# Reading a Nanobody Interface, One Replacement at a Time

Target, a phosphopantetheine attachment site domain from Roseobacteraceae: MADTAQLAEKILEFLRDEIDDEDVALDAQTALFSDGLIDSFAMAGLIEFLEEETGKTIAQSDVVLENFDSIEKIVAFLSQD

Starting nanobody, 124 residues: QVQLVESGGGLVQAGGSLRLSCAASRRLDSIPDMAWFRQAPGKEREFVAKIMWLMGVTTYGDSVKGRFTISRDKGKNTVYLQMDSLKPEDTAVYYCAAFEYTRLSGRRVRSTYWGQGTQVTVSS

The two are predicted to dock like this:
Amino acid sequence: MADTAQLAEKILEFLRDEIDDEDVALDAQTALFSDGLIDSFAMAGLIEFLEEETGKTIAQSDVVLENFDSIEKIVAFLSQD
Amino acid sequence: QVQLVESGGGLVQAGGSLRLSCAASRRLDSIPDMAWFRQAPGKEREFVAKIMWLMGVTTYGDSVKGRFTISRDKGKNTVYLQMDSLKPEDTAVYYCAAFEYTRLSGRRVRSTYWGQGTQVTVSS
Repeated sequence: MADTAQLAEKILEFLRDEIDDEDVALDAQTALFSDGLIDSFAMAGLIEFLEEETGKTIAQSDVVLENFDSIEKIVAFLSQD
Repeated sequence: QVQLVESGGGLVQAGGSLRLSCAASRRLDSIPDMAWFRQAPGKEREFVAKIMWLMGVTTYGDSVKGRFTISRDKGKNTVYLQMDSLKPEDTAVYYCAAFEYTRLSGRRVRSTYWGQGTQVTVSS
């Protein structure tokens, strides 16, 4: 789906701005939470960004590592409707 | 406001175990972190363990890794600290903390709540 690649790129840019560390190698498979790369403060911003970008509502019960621990997982989760 | 109530402290022999509990007065509907800190007499408050409430990711202080386990029960709004292989140097008042993250006027704001503390005393 062409929209998934565009969404992945937007998430990547958001996370690069949030991390603000040019030495961090970040790609679609990078573990975000389980490796401690982003914290709960950044997660609050990420969820708001995703809801604005997709127009979807993300339930707290869906905010789990299986769905959110990489850009690839986030895109797959948000594409399932 | 969130009130945090710790329980499970007490006196225990070296090598023993204790399980601390911390119940929150309401459901944590934001994106909270829950943590344990401790403070021994004459020392600075020390980080013990943290759990990301939604994700379940845990972090431990170096002095307790492998001996302590933090966990949570979302249904009871409760976080636990299982303390095994206790040493006299673990003697301290243990504090439960909650960190909630909200947005206000386009900025993320952290609210911090502390419990009253529970004494843990480990005799040699």

Domains of this family carry a phosphopantetheine arm on a conserved serine. Everything reported here, structures and outcomes alike, is computed; nothing has been measured. Residues are numbered sequentially along each chain, so nanobody numbers do not follow an antibody scheme.

The site on the target combines helix residues (Ser40, Phe41, Met43, Ala44, Gly45, Ile47, Glu48, Gln60, Leu65, Phe68) with loop residues (Phe33, Ser34, Ile38, Asp39, Val63, Val64). It is largely greasy, with acidic groups around it.

The binder meets it with all three CDRs. In CDR1, the backbones of Asp29 and Ser30 hydrogen-bond to target Gln60, Ile31 rests against Ser40, Met43 and Ala44, and Asp33 hydrogen-bonds to Ser40. CDR2 supplies Met52, Leu54, Met55 and Val57, all hydrophobic. CDR3 supplies Tyr101, Arg103 and Arg108.

Each design below changes the running best, and its replacements are carried forward only if it is predicted to be better.

## 1. D33K + R103Y

As a result of D33K + R103Y, affinity is predicted to decrease sharply, so neither replacement is kept. In the running best, binder Asp33 hydrogen-bonds to target Ser40, while Arg103 lies against Glu48 and forms a salt bridge with it. The model cannot place the new side chains reliably. Tyrosine has no positive charge to offer Glu48, which may contribute, but the two changes cannot be separated.

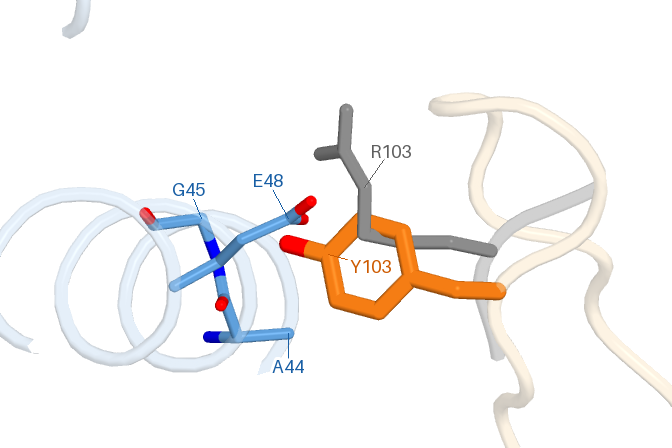
Close-up of R103Y laid onto the earlier design's pose, with the old side chain gray, the new one orange, and target residues Ala44, Gly45 and Glu48 blue. Each close-up shows one of several predicted models, with close polar atoms joined by dashes; the description keeps to bonds found in a majority of the models.

## 2. M55F

Relative to the running best, M55F seems to leave predicted complex formation with the target unaffected, and Met55 stays. This CDR2 methionine touches target Phe33, Met43, Val63, Val64, Leu65 and Phe68; phenylalanine keeps all but Phe68. Elsewhere, Asp33 now bonds to the backbone of Ser40 but sits near the like-charged Asp39. Swapping one large hydrophobic side chain for another probably preserves most of the greasy contact.

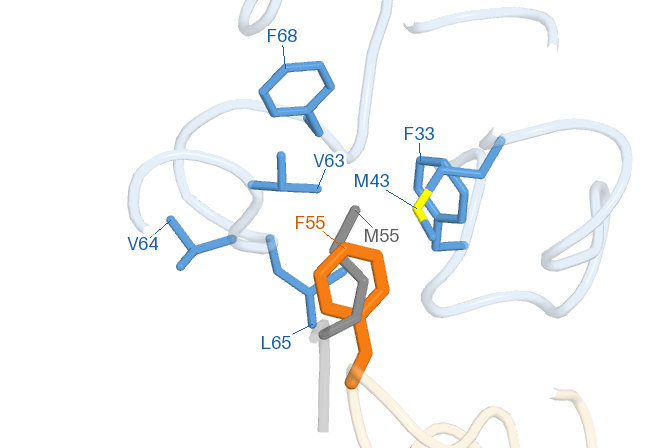
Close-up of M55F beside target residues Phe33, Met43, Val63, Val64, Leu65 and Phe68.

## 3. D33T + L54I

The D33T + L54I substitution is predicted to reduce affinity for the target by a wide margin, and both residues revert. Asp33 had its hydrogen bond to target Ser40, and Leu54, in CDR2, lay against Gln60 and Val63. Neither new side chain has a dependable modelled position. Threonine lacks aspartate's charge and isoleucine branches differently from leucine; either could matter, and this pair does not say which.

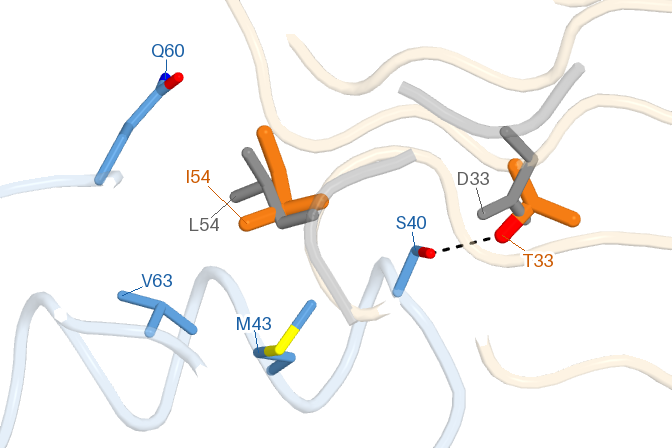
Close-up of D33T and L54I near target residues Ser40, Met43, Gln60 and Val63.

## 4. L28V + S30T

Binding of the target by this binder after L28V + S30T is predicted to remain comparable, so the running best is unchanged. Leu28 has no lasting contact with the target before or after. Ser30 loses its backbone hydrogen bond to Gln60, as does neighboring Asp29, while Asp33 gains a hydrogen bond to the backbone of Ser40. Both replacements are conservative in size and polarity, which may be why this stretch of CDR1 absorbs them.

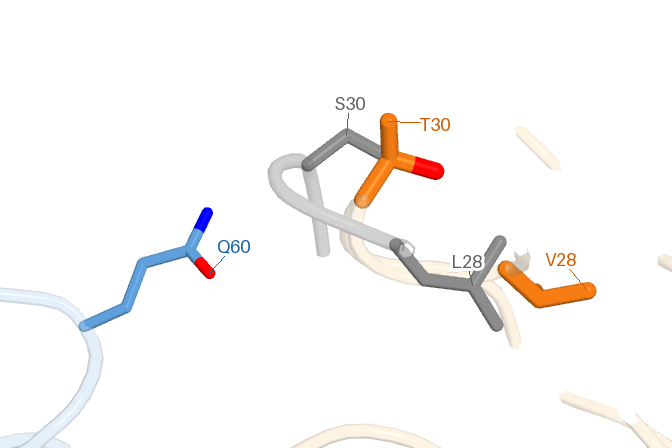
Close-up of L28V and S30T, with target residue Gln60.

## 5. D33S

Scoring of D33S against the target places it below the running best, a plain predicted loss, and Asp33 is retained. Here the position is tested alone. Aspartate hydrogen-bonds to target Ser40; for serine the model gives no trustworthy arrangement. Serine can still hydrogen-bond, but it is shorter and uncharged, so it is probably a poor stand-in for the carboxylate.

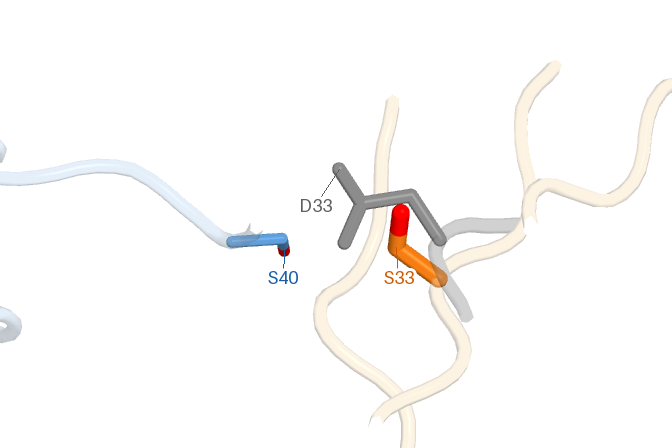
Close-up of D33S beside target residue Ser40.

## 6. D29S

As a result of D29S, affinity is predicted to hold, and Asp29 stays in the running best. The bond from residue 29 to target Gln60 came from the backbone, not from the aspartate side chain. It disappears here, and Ile31 also lets go of Ser40, yet the prediction hardly moves. The likely reading is that the Asp29 side chain contributes little.

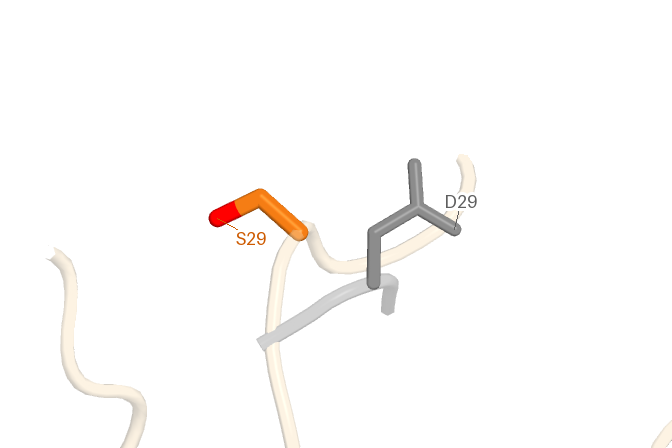
Close-up of D29S with the old binder laid onto the new pose; no target residue is close enough to be drawn.

## 7. D29Q + R103E

Relative to the running best, D29Q + R103E seems to leave predicted complex formation with the target unaffected; neither change is adopted. Gln29 has only a marginal contact with target Gln60. At 103 the chemistry reverses: arginine's salt bridge with Glu48 gives way to a glutamate near that same acid. Like charges should repel, so the contacts do not explain the level result. Perhaps the salt bridge matters less than it appears, or Gln29 compensates.

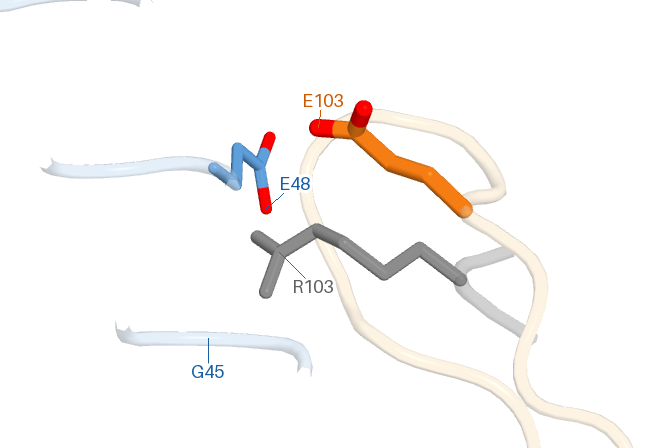
Close-up of R103E near target residues Gly45 and Glu48.

## 8. R108M

The R108M substitution is predicted to be neutral with respect to affinity for the target, and Arg108 remains. In CDR3, this arginine forms a salt bridge with target Glu18, hydrogen-bonds to the backbone of Phe41, and touches Phe41 and Gly45. Methionine gives up the polar bonds and rests on Phe41 and Ala44. Hydrophobic contact may offset the lost charge pairing.

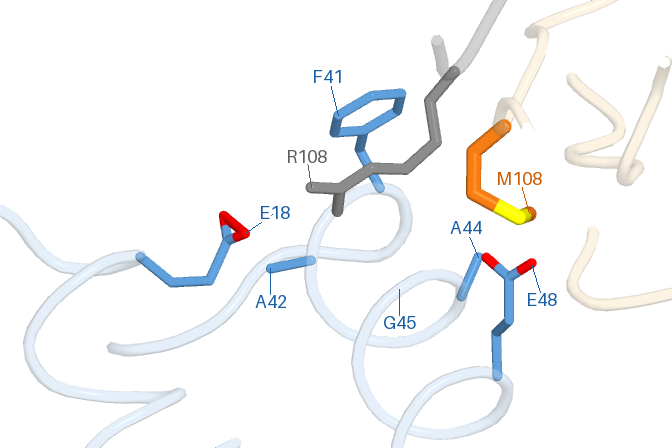
Close-up of R108M among target residues Glu18, Phe41, Ala42, Ala44, Gly45 and Glu48.

## 9. V57I

Binding of the target by this binder after V57I is predicted to remain comparable, so Val57 stays. Valine, late in CDR2, touches target Leu65; isoleucine, one carbon larger, touches Phe33 instead. One hydrophobic partner is exchanged for another, which fits an unchanged prediction.

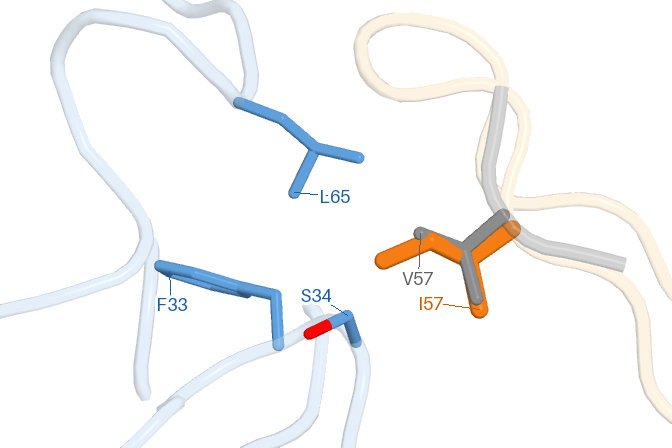
Close-up of V57I near target residues Phe33, Ser34 and Leu65.

## 10. L54Y + V57F

Scoring of L54Y + V57F against the target places it below the running best, again a plain predicted loss, and both changes are dropped. Leu54 had covered target Gln60 and Val63, and Val57 had touched Leu65. The model settles on no convincing position for either aromatic ring. Two much bulkier side chains so close together may crowd the surface, though the pair does not show which is responsible.

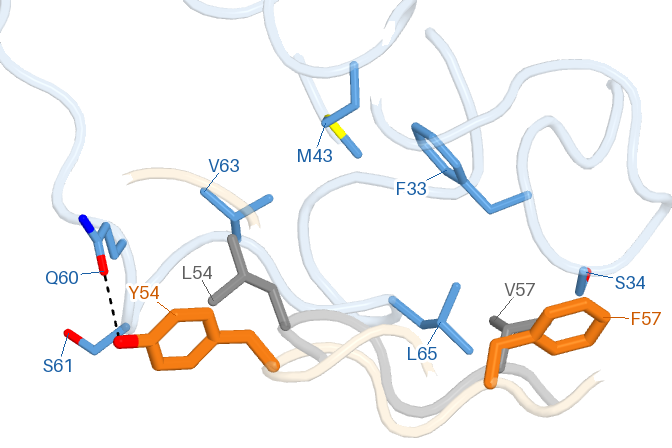
Close-up of L54Y and V57F with target residues Phe33, Ser34, Met43, Gln60, Ser61, Val63 and Leu65.

## 11. L54F

As a result of L54F, affinity is predicted to hold, and Leu54 is kept. Phenylalanine still covers target Gln60 but loses Val63. Position 54 thus appears to accept an aromatic ring without a hydroxyl. That leaves Tyr54's hydroxyl, Phe57, or the two together as possible causes of the previous design's loss.

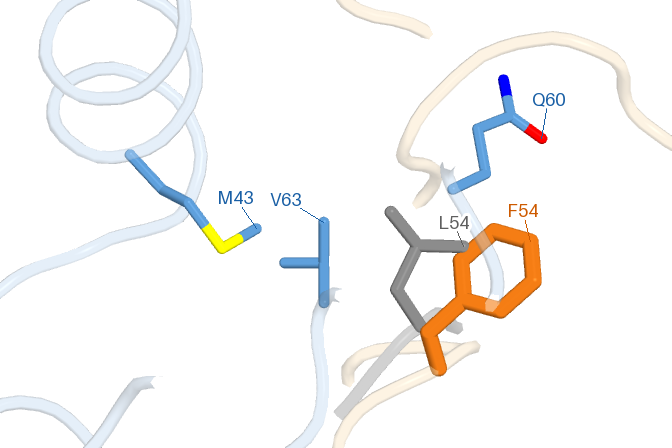
Close-up of L54F near target residues Met43, Gln60 and Val63.

## 12. Y101W + R108V

Relative to the running best, Y101W + R108V seems to favor predicted complex formation with the target. Both replacements are carried forward, so the running best now has Trp101 and Val108. Trp101 touches the same target residues as tyrosine did, Ser40 and Phe41, with a larger aromatic surface. Val108 gives up arginine's salt bridge with Glu18 and its bond to the Phe41 backbone, resting on Phe41 and Ala44. The backbone bond to Gln60 passes from Asp29 to Leu28. More hydrophobic surface may help, but the two replacements share the credit.

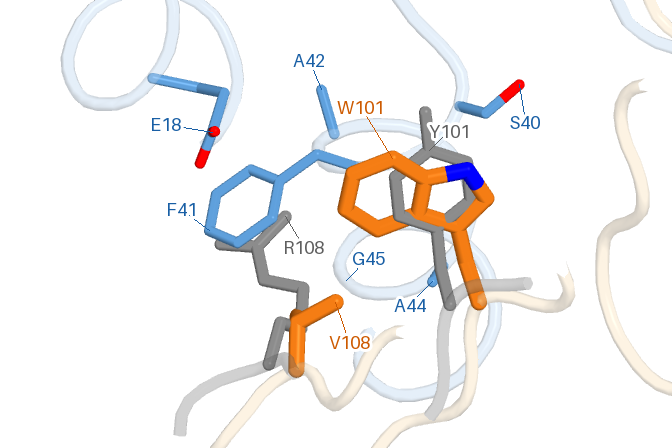
Close-up of Y101W and R108V among target residues Glu18, Ser40, Phe41, Ala42, Ala44 and Gly45.

## 13. R27S + R103L

The R27S + R103L substitution is predicted to reduce affinity for the target greatly, and both arginines are restored. Arg27 had no steady contact with the target, whereas Arg103 lay against Gly45 and Glu48 and formed a salt bridge with Glu48. The modelled positions of the replacements cannot be trusted. Leucine cannot pair with an acid, a plausible cause, but R27S is not ruled out.

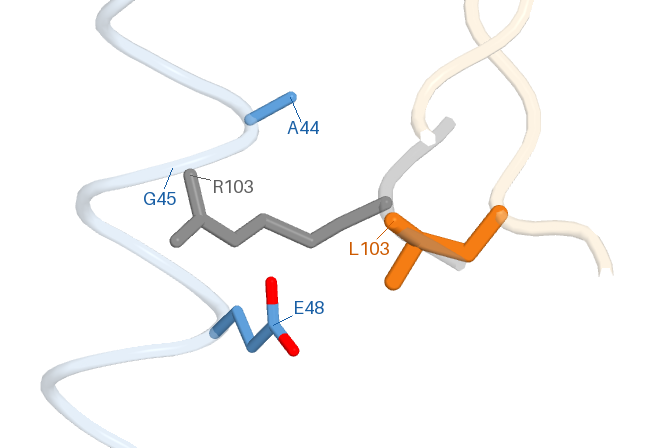
Close-up of R103L near target residues Ala44, Gly45 and Glu48.

## 14. M55F

Binding of the target by this binder after M55F is predicted to deteriorate markedly, so Met55 stays. The same replacement was neutral before Trp101 and Val108 were present. Once more phenylalanine loses only target Phe68 among methionine's contacts. Arg103 moves its salt bridge from Glu48 to Glu51, and the backbone bond to Gln60 returns from Leu28 to Asp29. These modest shifts do not account for so large a drop; the effect seems to depend on the surrounding binder.

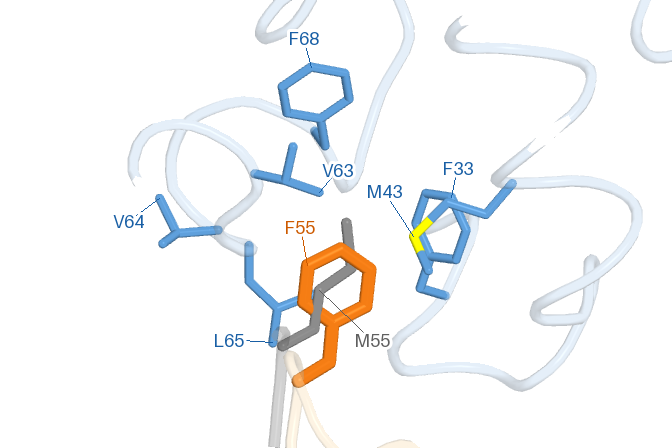
Close-up of M55F in the updated binder, with target residues Phe33, Met43, Val63, Val64, Leu65 and Phe68.

## 15. L54V

Scoring of L54V against the target places it far below the running best, by prediction, and Leu54 is retained. Leucine touches target Gln60 and Val63; valine has no reliably modelled placement. Valine is one carbon smaller, so it probably reaches less of this surface, which is consistent with the larger phenylalanine having been tolerated earlier.

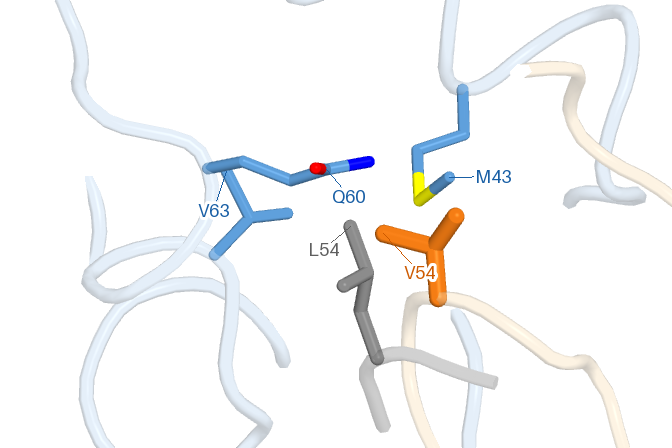
Close-up of L54V beside target residues Met43, Gln60 and Val63.

## 16. I31M

As a result of I31M, affinity is predicted to decrease sharply, and Ile31 stays. This CDR1 isoleucine rests on target Ser40, Met43 and Ala44. Methionine is also hydrophobic, but longer and more flexible, and the model cannot settle where it goes. The compact, branched shape may therefore matter as much as the greasiness.

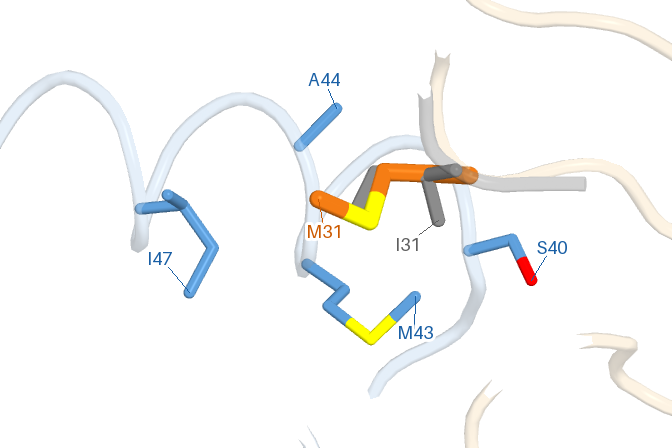
Close-up of I31M with target residues Ser40, Met43, Ala44 and Ile47.

## 17. L54V + V108L

Relative to the running best, L54V + V108L seems to strongly disfavor predicted complex formation with the target, and neither replacement is kept. Leu54 had covered target Gln60 and Val63, and Val108 had touched Phe41 and Ala44; the new side chains have no dependable pose. L54V alone was already predicted to be very harmful, so this design says little about leucine at 108.

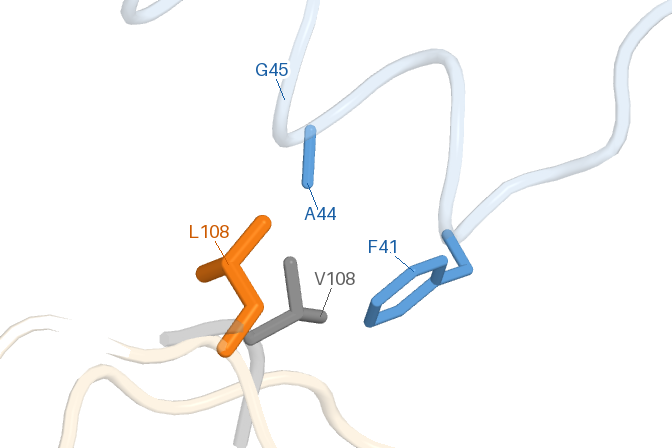
Close-up of V108L near target residues Phe41, Ala44 and Gly45.

## 18. W101S

The W101S substitution is predicted to reduce affinity for the target severely, and Trp101 remains. Tryptophan lies on target Ser40 and Phe41; serine makes only faint contact with them and with Ala44. Met52 gains Met43 and Arg103 gains Ala44, apparently without making up the difference. Losing a large aromatic surface is the likely cause.

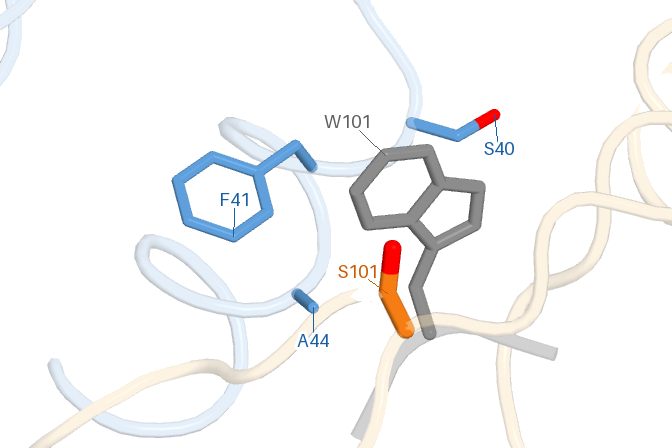
Close-up of W101S beside target residues Ser40, Phe41 and Ala44.

## 19. V108T

Binding of the target by this binder after V108T is predicted to improve, so Thr108 joins Trp101 in the running best. Threonine is close to valine in size but carries a hydroxyl. It keeps the contact with target Phe41 and loses Ala44, which Arg103 now touches. A slightly polar side chain may suit this spot, though the contacts alone do not explain the gain.

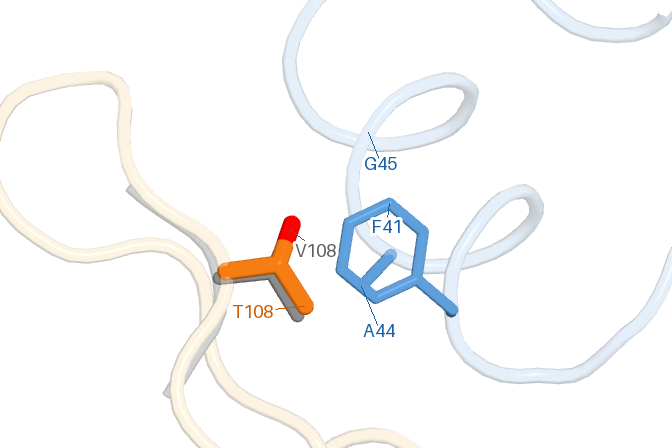
Close-up of V108T with target residues Phe41, Ala44 and Gly45.

## The final design

The overall best is the last design, which differs from the start by Y101W and R108T: QVQLVESGGGLVQAGGSLRLSCAASRRLDSIPDMAWFRQAPGKEREFVAKIMWLMGVTTYGDSVKGRFTISRDKGKNTVYLQMDSLKPEDTAVYYCAAFEWTRLSGRTVRSTYWGQGTQVTVSS

It is predicted to be far better than the starting nanobody, with moderate confidence in its modelled interface.

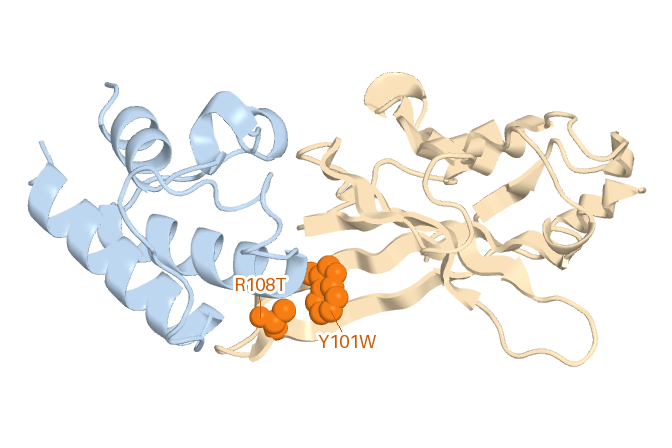
The whole final complex, with the target pale blue, the binder pale orange, and the side chains that differ from the start shown as orange spheres.

## What this target wants from a binder

The predictions favor a hydrophobic core with a few well-placed polar groups.

Position 101 favors a large aromatic side chain over target Ser40 and Phe41. Serine there is costly; tryptophan's edge over tyrosine is less certain, because it arrived together with R108V.

In CDR2, position 54 favors leucine against Gln60 and Val63. Phenylalanine was tolerated in the starting background, but valine was not in the improved one. Methionine is the safer choice at 55, since phenylalanine went from neutral to harmful as the binder changed. Position 57 accepts valine or isoleucine.

In CDR1, keep isoleucine at 31 and aspartate at 33, facing Ser40. Serine at 33 is predicted to be worse, and the lysine and threonine designs also fell, though each carried a second change. Positions 28 to 30 look more forgiving, at least in the starting background.

Position 108 does not need arginine's charge: methionine held level and threonine improved on valine. Arginine at 103 suits the acidic Glu48, but the evidence is mixed: the tyrosine and leucine designs fell, the glutamate design did not, and each included another replacement.

Above all, avoid shrinking the side chains at 54 and 101, and retest old conclusions whenever the running best changes.